# Design review: a minibinder for a Halobacillus flavodoxin-like domain-containing protein

Target sequence: MKTIIIYATKHGSTEKAVQLLKEQLASEVEIVNVKNVRGVDLEEYDHVILGGPIYMGRLHKKILAYVYNHLDTLLQKRVGLFICAGVEDLFVQEEELEEAFPYELYVHAVVKEVFGYEFDFRKLSAFEKMTLRARGIEGSVSKLSPPVIKQFAHTIEG

Starting binder: SREERRRRLRIARKLARAYLEAHGMPMDEDDLAYLDDYDDDEPVYVSDFSPEEMIAYFSLLFKDI

Predicted structure:
């Protein structure tokens, strides 16, 4: 069994989540940043995992473009979807997952989860820092959800 | 509602882009990958918003951080 994880990241915020996910998978895992996805042959993989952070209220457009360009193939694969987001309310989590991906892929995916979130405050732009400071946020955050990541891995391989 | 949240986010992204341009703040291709809404060309002007209104809109963009 071979698994590919195609992901987006902002300021390195998704890197730890993807590594934790790889550690929980028993299959052979290839991790590919969506910026470097050219030349990937999805036919080589049994499981396809797609995800990234919610930033500016949405998923990276290259993830969305990849999905649209390969939708027919993805609908014939075992697909897992994830987002990295700080929202804890389960209803809001489900809404953000449903909004982040094209509807047909969302319904097709066998597992879809919010992995939690982290960021290094020092890597943020001046604009990002200004906005977070206005919300009373002045430092780095690490609130990943390892149990959710573990269950996601078991579900996609089960 | 989802429609109202989508509308507010579109306004927020337009305002953020206009704010960054007005202040000469850099936006790379990756930032534009998140900011651009090609299905709505109604302009947004920074001068139409108070500082408090701008912070409220920008807070929507970073709600998940």
């Amino acid at each position: 069994m071979k698994t590919i994880i195609i992901y987006a990241t902002k300021h390195g915020s998704t890197e730890k989540a993807v590594q934790l996910l790889k550690e929980q998978l028993a299959s052979e895992v290839e991790i590919v940043n969506v910026k470097n996805v050219r030349g990937v042959d999805l036919e080589e993989y049994d499981h396809v995992i797609l995800g990234g952070p919610i930033y500016m209220g949405r998923l990276h457009k290259k993830i969305l473009a990849y999905v649209y360009n390969h939708l027919d193939t993805l609908l014939q694969k075992r697909v897992g979807l994830f987002i990295c987001a700080g929202v804890e309310d389960l209803f809001v989590q489900e809404e953000e997952l449903e909004e982040a991906f094209p509807y047909e892929l969302y319904v097709h995916a066998v597992v879809k989860e919010v992995f939690g979130y982290e960021f290094d405050f020092r890597k943020l732009s001046a604009f990002e820092k200004m906005t977070l400071r206005a919300r009373g946020i002045e430092g780095s955050v690490s609130k990943l959800s390892p149990p959710v990541i573990k269950q996601f891995a078991h579900t996609i391989e089960g | 509602s989802r429609e109202e949240r989508r509308r507010r986010l579109r306004i927020a992204r337009k305002l953020a882009r206009a704010y960054l341009e007005a202040h000469g703040m850099p936006m790379d291709e990756d930032d534009l990958a998140y900011l651009d809404d090609y299905d709505d060309d109604e302009p947004v002007y920074v001068s139409d918003f108070s500082p408090e209104e701008m912070i409220a809109y920008f807070s929507l963009l970073f709600k998940d951080i």

All structures and binding effects described here are computed, and none has been measured.

## 1. Binder Leu35 and Ile55

The p.Leu35Asp + p.Ile55Lys variant should bind less tightly than the starting design, which stays the template. In helix 2, Leu35 rests against target Met56, while Asp35 holds no lasting contact, plausibly because a carboxylate is a poor partner for methionine. Lys55, in helix 3, gives up a marginal touch on target Ala134.

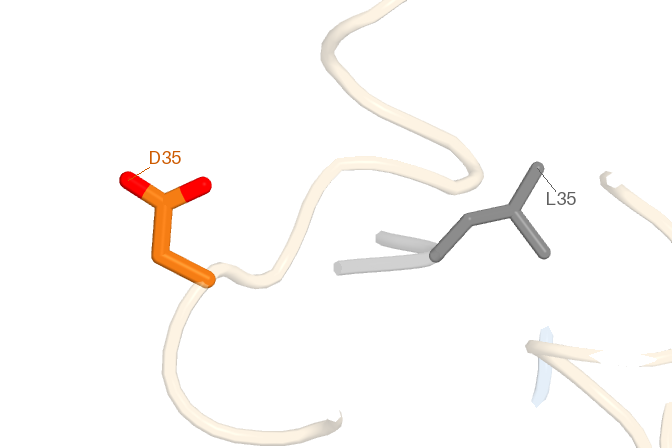
p.Leu35Asp with the old binder overlaid on the new pose, old side chain gray and new orange; target residues, blue in close-ups, are too distant to appear. Throughout, dashed lines are the polar contacts of just the one model drawn; the discussion ignores those that don't recur across predictions.

## 2. Binder Asp30 and Phe58

Prediction places p.Asp30Gly + p.Phe58Ala below the template. Glycine removes helix 2's salt bridge to target Lys35 and hydrogen bond to His60. Alanine removes the helix 3 ring that covers target Phe127 and Met130. Either loss could be responsible.

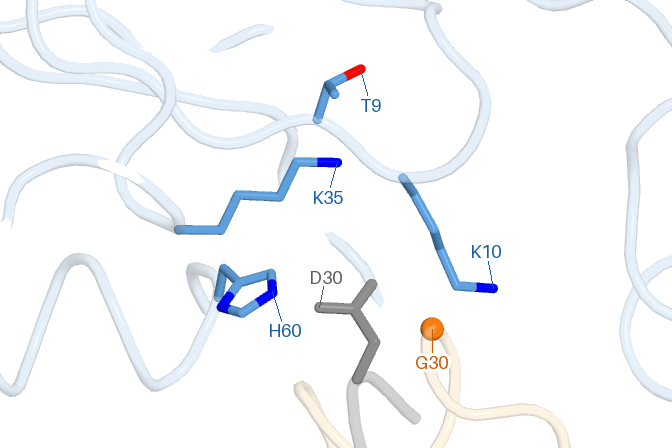
p.Asp30Gly with target Thr9, Lys10, Lys35 and His60.

## 3. Binder Arg2 and Asp64

Computationally, p.Arg2Lys + p.Asp64Trp binds comparably to the template and is not adopted. Lys2, in helix 1, drops the salt bridge to target Glu98. In the tail, Trp64 preserves the contacts with target Ile54 and Ala85 and the backbone hydrogen bond to Gly86, suggesting room for bulk.

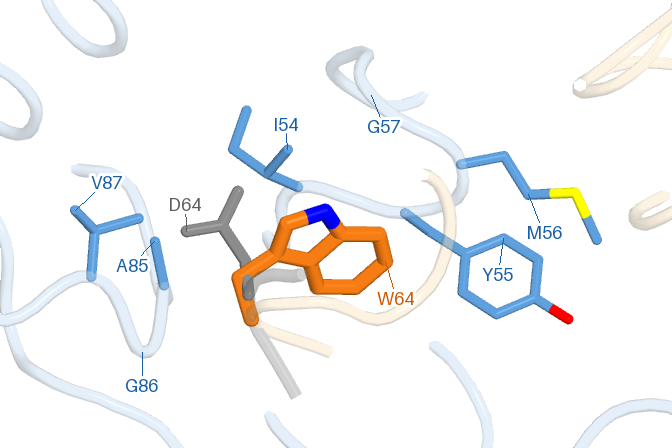
p.Asp64Trp with target Ile54, Ala85, Gly86 and Val87.

## 4. Binder Arg2 and Asp31

For p.Arg2Asn + p.Asp31Glu, the predicted effect is neutral, and the template stands. Asn2 also lacks the bridge to target Glu98. Glu31 loses its bridge to target Lys10 and sits near the like-charged Glu128. Both bridges look dispensable, unless new contacts elsewhere compensate.

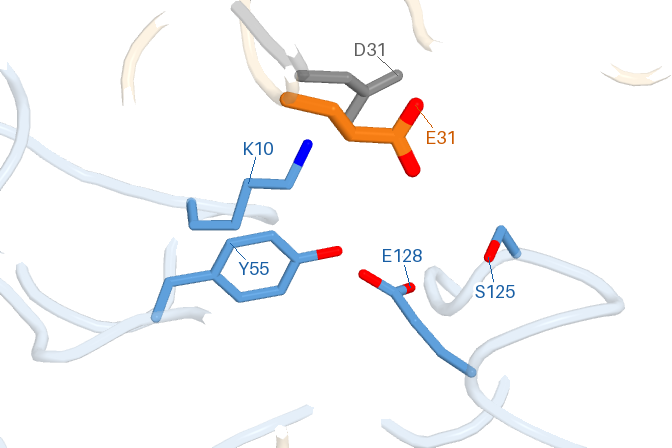
p.Asp31Glu with target Lys10, Tyr55 and Glu128.

## 5. Binder Ala33 and Lys63

The model marks p.Ala33Asp + p.Lys63Arg as probably a better binder, and it becomes the template. Asp33 keeps alanine's contact with target His60 but not Lys61, adding negative charge near a basic patch. Lys63 only grazes target Arg135, whereas Arg63 lies against Val87. Neighboring binder Asp64 gains hydrogen bonds to the backbone of target Gly86 and Val87, so a better-seated tail may contribute.

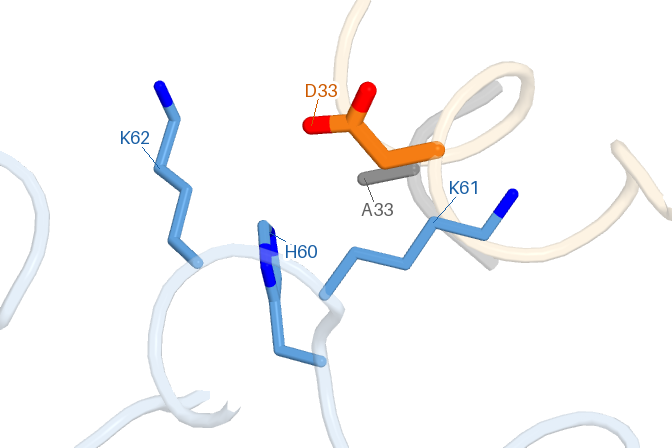
p.Ala33Asp with target His60, Lys61 and Lys62.

## 6. Binder Leu20 and Phe62

The pair p.Leu20Met + p.Phe62Leu is predicted to improve binding, and both swaps carry forward. Met20, in helix 1, meets target Phe127 as leucine does. Leu62, in helix 3, retains target Met56, Phe127, Glu128 and Thr131, though in this model it lacks phenylalanine's Tyr55 contact and backbone hydrogen bond to Arg135. The smaller side chain may fit more easily, but the contacts do not explain the gain.

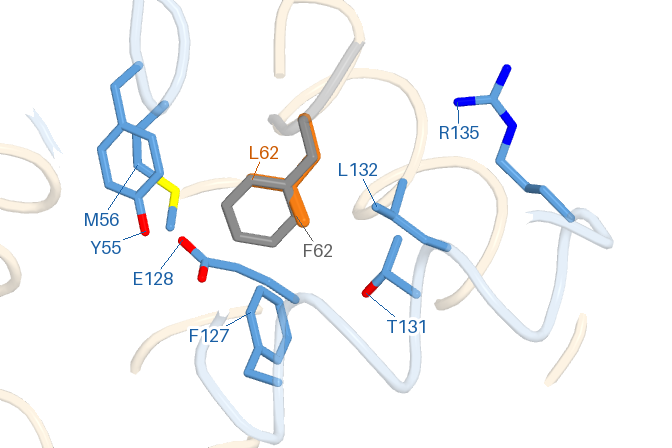
p.Phe62Leu with target Tyr55, Met56, Phe127, Glu128, Thr131 and Arg135.

## 7. Binder Asp33 and Leu60

The p.Asp33Glu + p.Leu60Phe variant should bind more tightly than the template, and replaces it. Asp33 by now only brushes the target, while Glu33 forms a hydrogen bond from its backbone to target Lys61. Neither residue at position 60 engages the target consistently, so any benefit from that helix 3 swap is probably indirect.

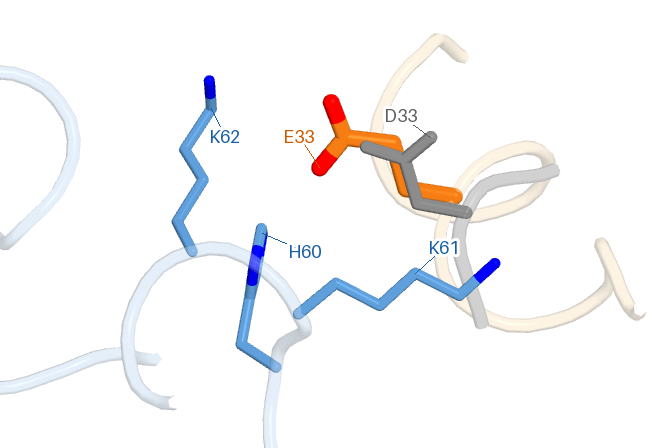
p.Asp33Glu with target His60, Lys61 and Lys62.

## 8. Binder Arg2 and Asp64

Prediction puts p.Arg2Tyr + p.Asp64Ile below the template, which is retained. Tyr2 touches target Glu99 but cannot reproduce arginine's salt bridges. Ile64 abandons the hydrogen bonds to target Gly86 and Val87 and moves to Phe119 and Leu132. Since other swaps of Arg2 appear tolerated, the displaced tail is the likelier cause.

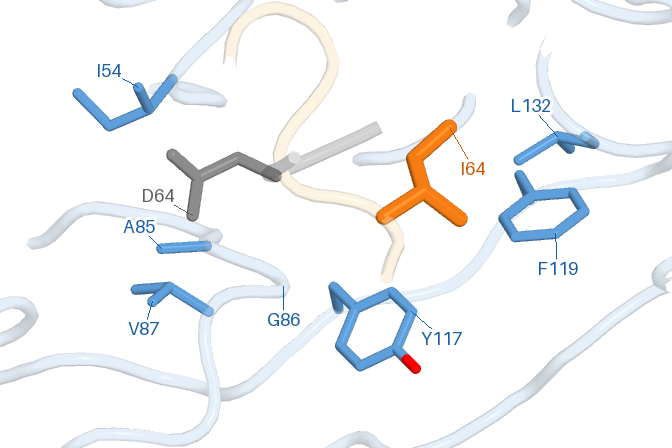
p.Asp64Ile with target Gly86, Val87, Phe119 and Leu132.

## 9. Binder Ala16 and Asp64

Computationally, p.Ala16Gly + p.Asp64Glu binds far less well than the template. Gly16 nearly loses alanine's contact with target Phe127 and may loosen helix 1. Glu64 keeps the backbone pairing with target Gly86 but loses Ala85 and aspartate's side-chain hydrogen bonds, while still lying near the acidic Glu96.

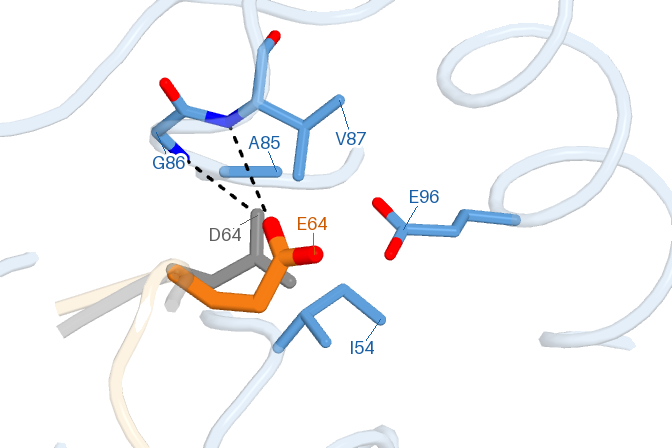
p.Asp64Glu with target Ile54, Ala85, Gly86, Val87 and Glu96.

## 10. Binder Leu35 and Arg63

For p.Leu35Phe + p.Arg63Tyr, the prediction is strongly unfavorable. Phe35 still meets target Met56, but binder Asp28 and Asp30 lose their salt bridges, hinting that the larger ring shifts helix 2. Uncharged Tyr63 turns to target Arg135, giving up arginine's Val87 contact and its bridge to Glu96.

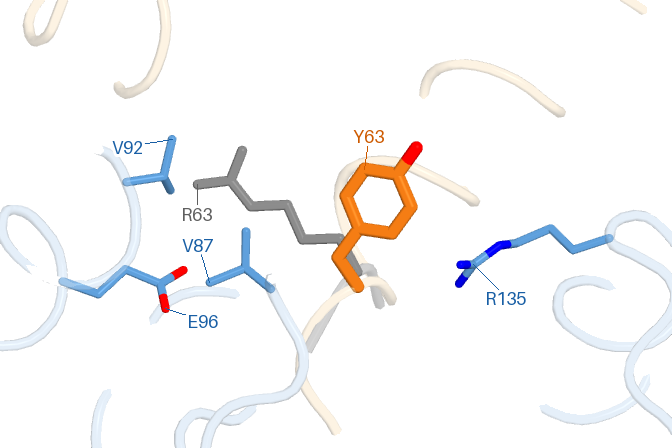
p.Arg63Tyr with target Val87, Val92, Glu96 and Arg135.

## 11. Binder Arg2 and Glu33

The model marks p.Arg2Asn + p.Glu33Thr as probably neutral, leaving the template in place. Asn2 forfeits the bridges to target Glu98 and Glu99. Thr33 leans on target Lys61 in place of hydrogen bonding to it. Neither position seems to require a charge.

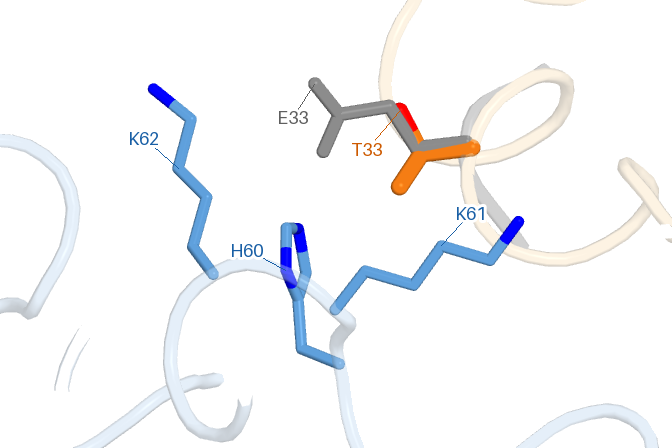
p.Glu33Thr with target His60, Lys61 and Lys62.

## 12. Binder Phe58 and Leu62

The pair p.Phe58Pro + p.Leu62Ala is predicted to impair binding severely. Both positions lose target Phe127, and Ala62 also loses Tyr55 and Met56, which Leu62 reaches in the template. This likely hollows out the hydrophobic interface, and proline may distort helix 3 as well.

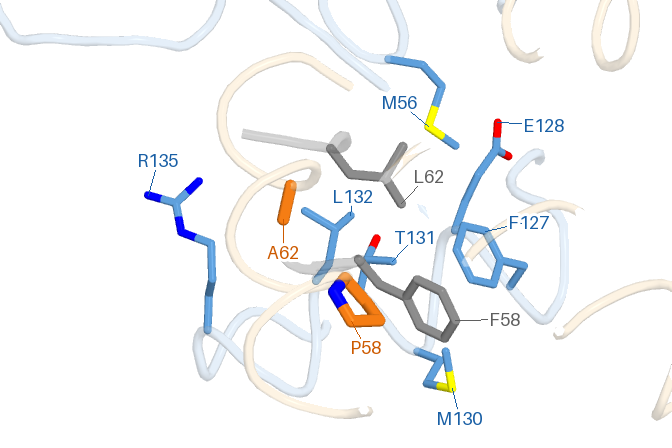
p.Phe58Pro + p.Leu62Ala with target Met56, Phe127, Met130, Thr131 and Leu132.

## 13. Binder Leu35 and Leu62

The p.Leu35Asp + p.Leu62Ile variant should bind much less tightly than the template. Asp35 again lets go of target Met56. Ile62 gains target Leu132 but loses Tyr55, Phe127 and the backbone hydrogen bond to Arg135. Isoleucine branches closer to the backbone than leucine, so shape may matter as much as hydrophobicity here.

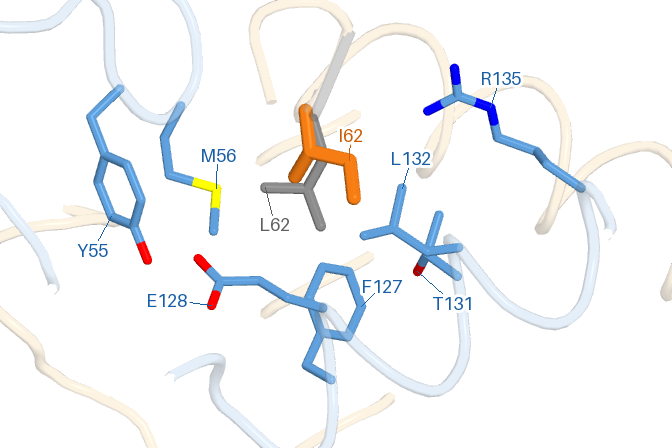
p.Leu62Ile with target Tyr55, Met56, Phe127, Leu132 and Arg135.

## 14. Binder Tyr34 and Arg63

Prediction places p.Tyr34Glu + p.Arg63Lys below the template. Lys63 preserves arginine's contacts with target Val87 and Glu96, which points toward the helix 2 swap. Glu34 still touches target Tyr55 and Met56 and makes new hydrogen bonds, but loses the ring's contact with His60. Binder Asp28 and Asp30 also lose their salt bridges.

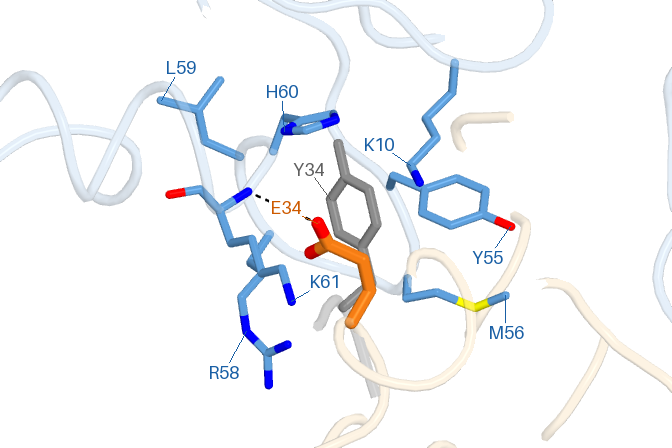
p.Tyr34Glu with target Tyr55, Met56, Arg58, His60 and Lys61.

## 15. Binder Glu33 and Tyr34

Computationally, p.Glu33Lys + p.Tyr34Arg fares far worse than the template. The model cannot place this binder reliably, so its contacts are unknown. Losing the ring and bringing positive charges toward target Arg58 and Lys61 is a plausible cause.

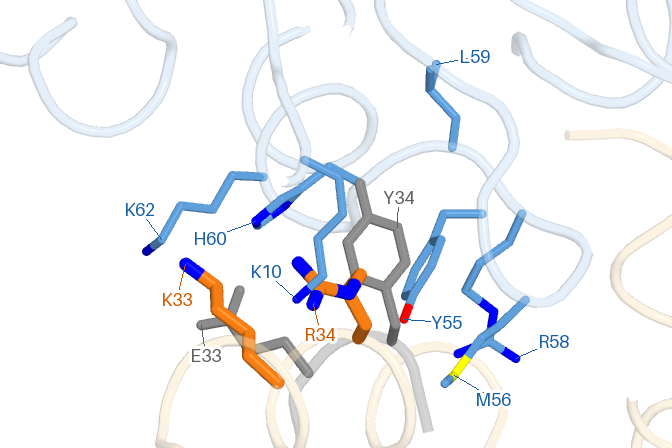
p.Glu33Lys + p.Tyr34Arg overlaid on the template's pose, with target Lys10, Tyr55, Arg58, His60 and Lys62.

## 16. Binder Tyr34 and Ile65

For p.Tyr34Lys + p.Ile65Ser, the prediction is strongly unfavorable, again without a dependable pose. Lysine replaces the ring with a positive charge at the same basic patch, and serine removes the terminal hydrophobic group that meets target Leu132. Both could contribute.

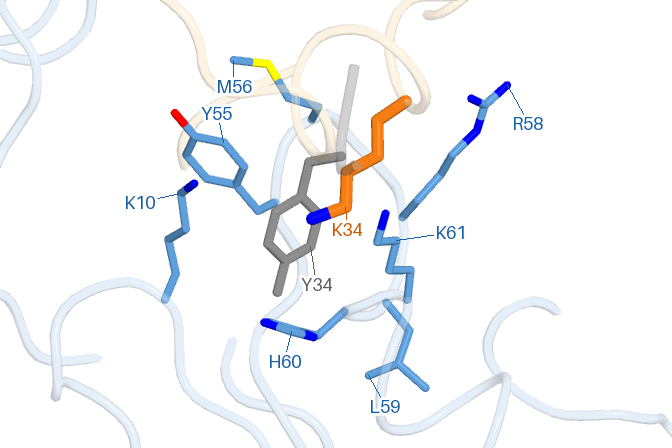
p.Tyr34Lys with target Tyr55, Met56, Arg58, His60 and Lys61.

## 17. Binder Leu9 and Phe58

The model marks p.Leu9Lys + p.Phe58Met as probably a much worse binder. Lys9, in helix 1, keeps leucine's contact with target Gly57 and adds salt bridges to Glu96 and Glu99. Met58 holds target Phe127 but loses Met130 and Thr131. The new bridges apparently cannot offset the lost ring, the cost of partly burying a lysine, or both.

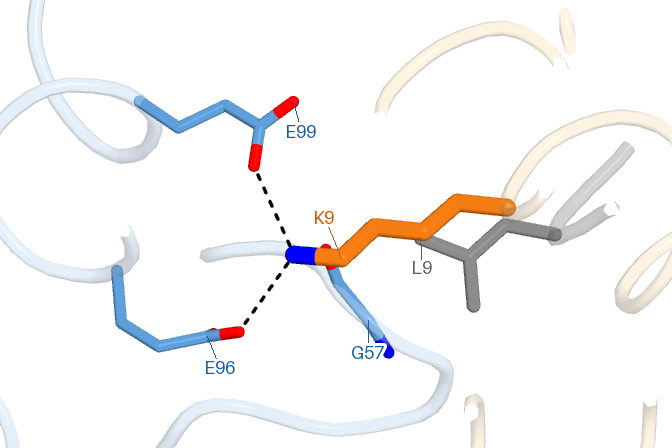
p.Leu9Lys with target Gly57, Glu96 and Glu99.

## 18. Binder Leu62 and Asp64

The pair p.Leu62Ile + p.Asp64Asn is predicted to impair binding sharply. Ile62 again misses target Tyr55 and Phe127. Asn64 turns a like-charge encounter with target Glu96 into a hydrogen bond, but loses Ala85 and Gly86. Both Ile62 variants fall far behind, which casts suspicion on that swap without isolating it.

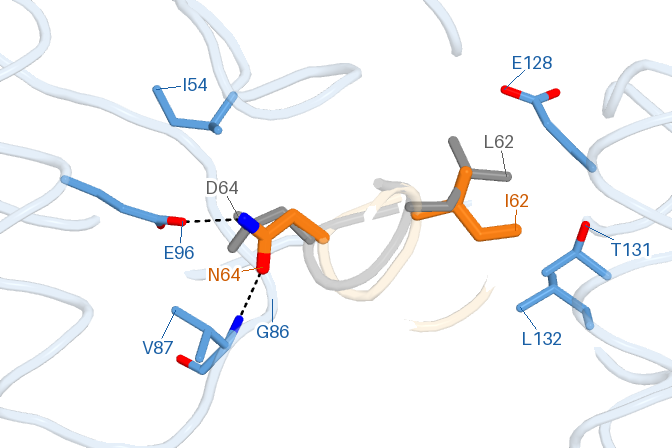
p.Leu62Ile + p.Asp64Asn with target Ile54, Gly86, Val87, Glu96, Thr131 and Leu132.

## What the predictions favor

The best design is variant 7, which has a confidently modelled interface and is predicted to bind far better than the start. Its net changes are p.Leu20Met + p.Ala33Glu + p.Leu60Phe + p.Phe62Leu + p.Lys63Arg.

Final binder: SREERRRRLRIARKLARAYMEAHGMPMDEDDLEYLDDYDDDEPVYVSDFSPEEMIAYFSFLLRDI

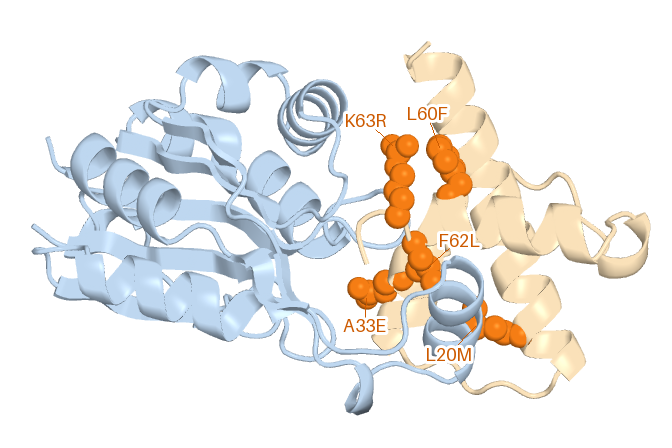
The final complex, with the target pale blue, the binder pale orange and side chains that differ from the start as orange spheres.

Every swap is tested in a pair, so preferences at single positions are inferences. The predictions favor hydrophobic cover for target Tyr55, Met56, Phe127, Met130 and Thr131. Binder Phe58 and Leu62 supply much of it, backed by Ala16, Tyr19 and Met20 on helix 1 and by Tyr34 and Leu35 on helix 2.

Acidic binder residues at 28, 30, 31 and 37 complement target Lys10, Lys35 and Arg58. In the tail, the predictions favor a basic residue at 63 beside target Val87 and Glu96, Asp64 hydrogen bonding to the backbone of Gly86 and Val87, and a hydrophobic residue at 65 against Leu132. Positions 2 and 33 look the most forgiving.

The changes to avoid are charges at binder positions 34 and 35, especially a positive one at 34, loss of the ring at 58, alanine or isoleucine at 62, and swaps that pull the tail off target Gly86.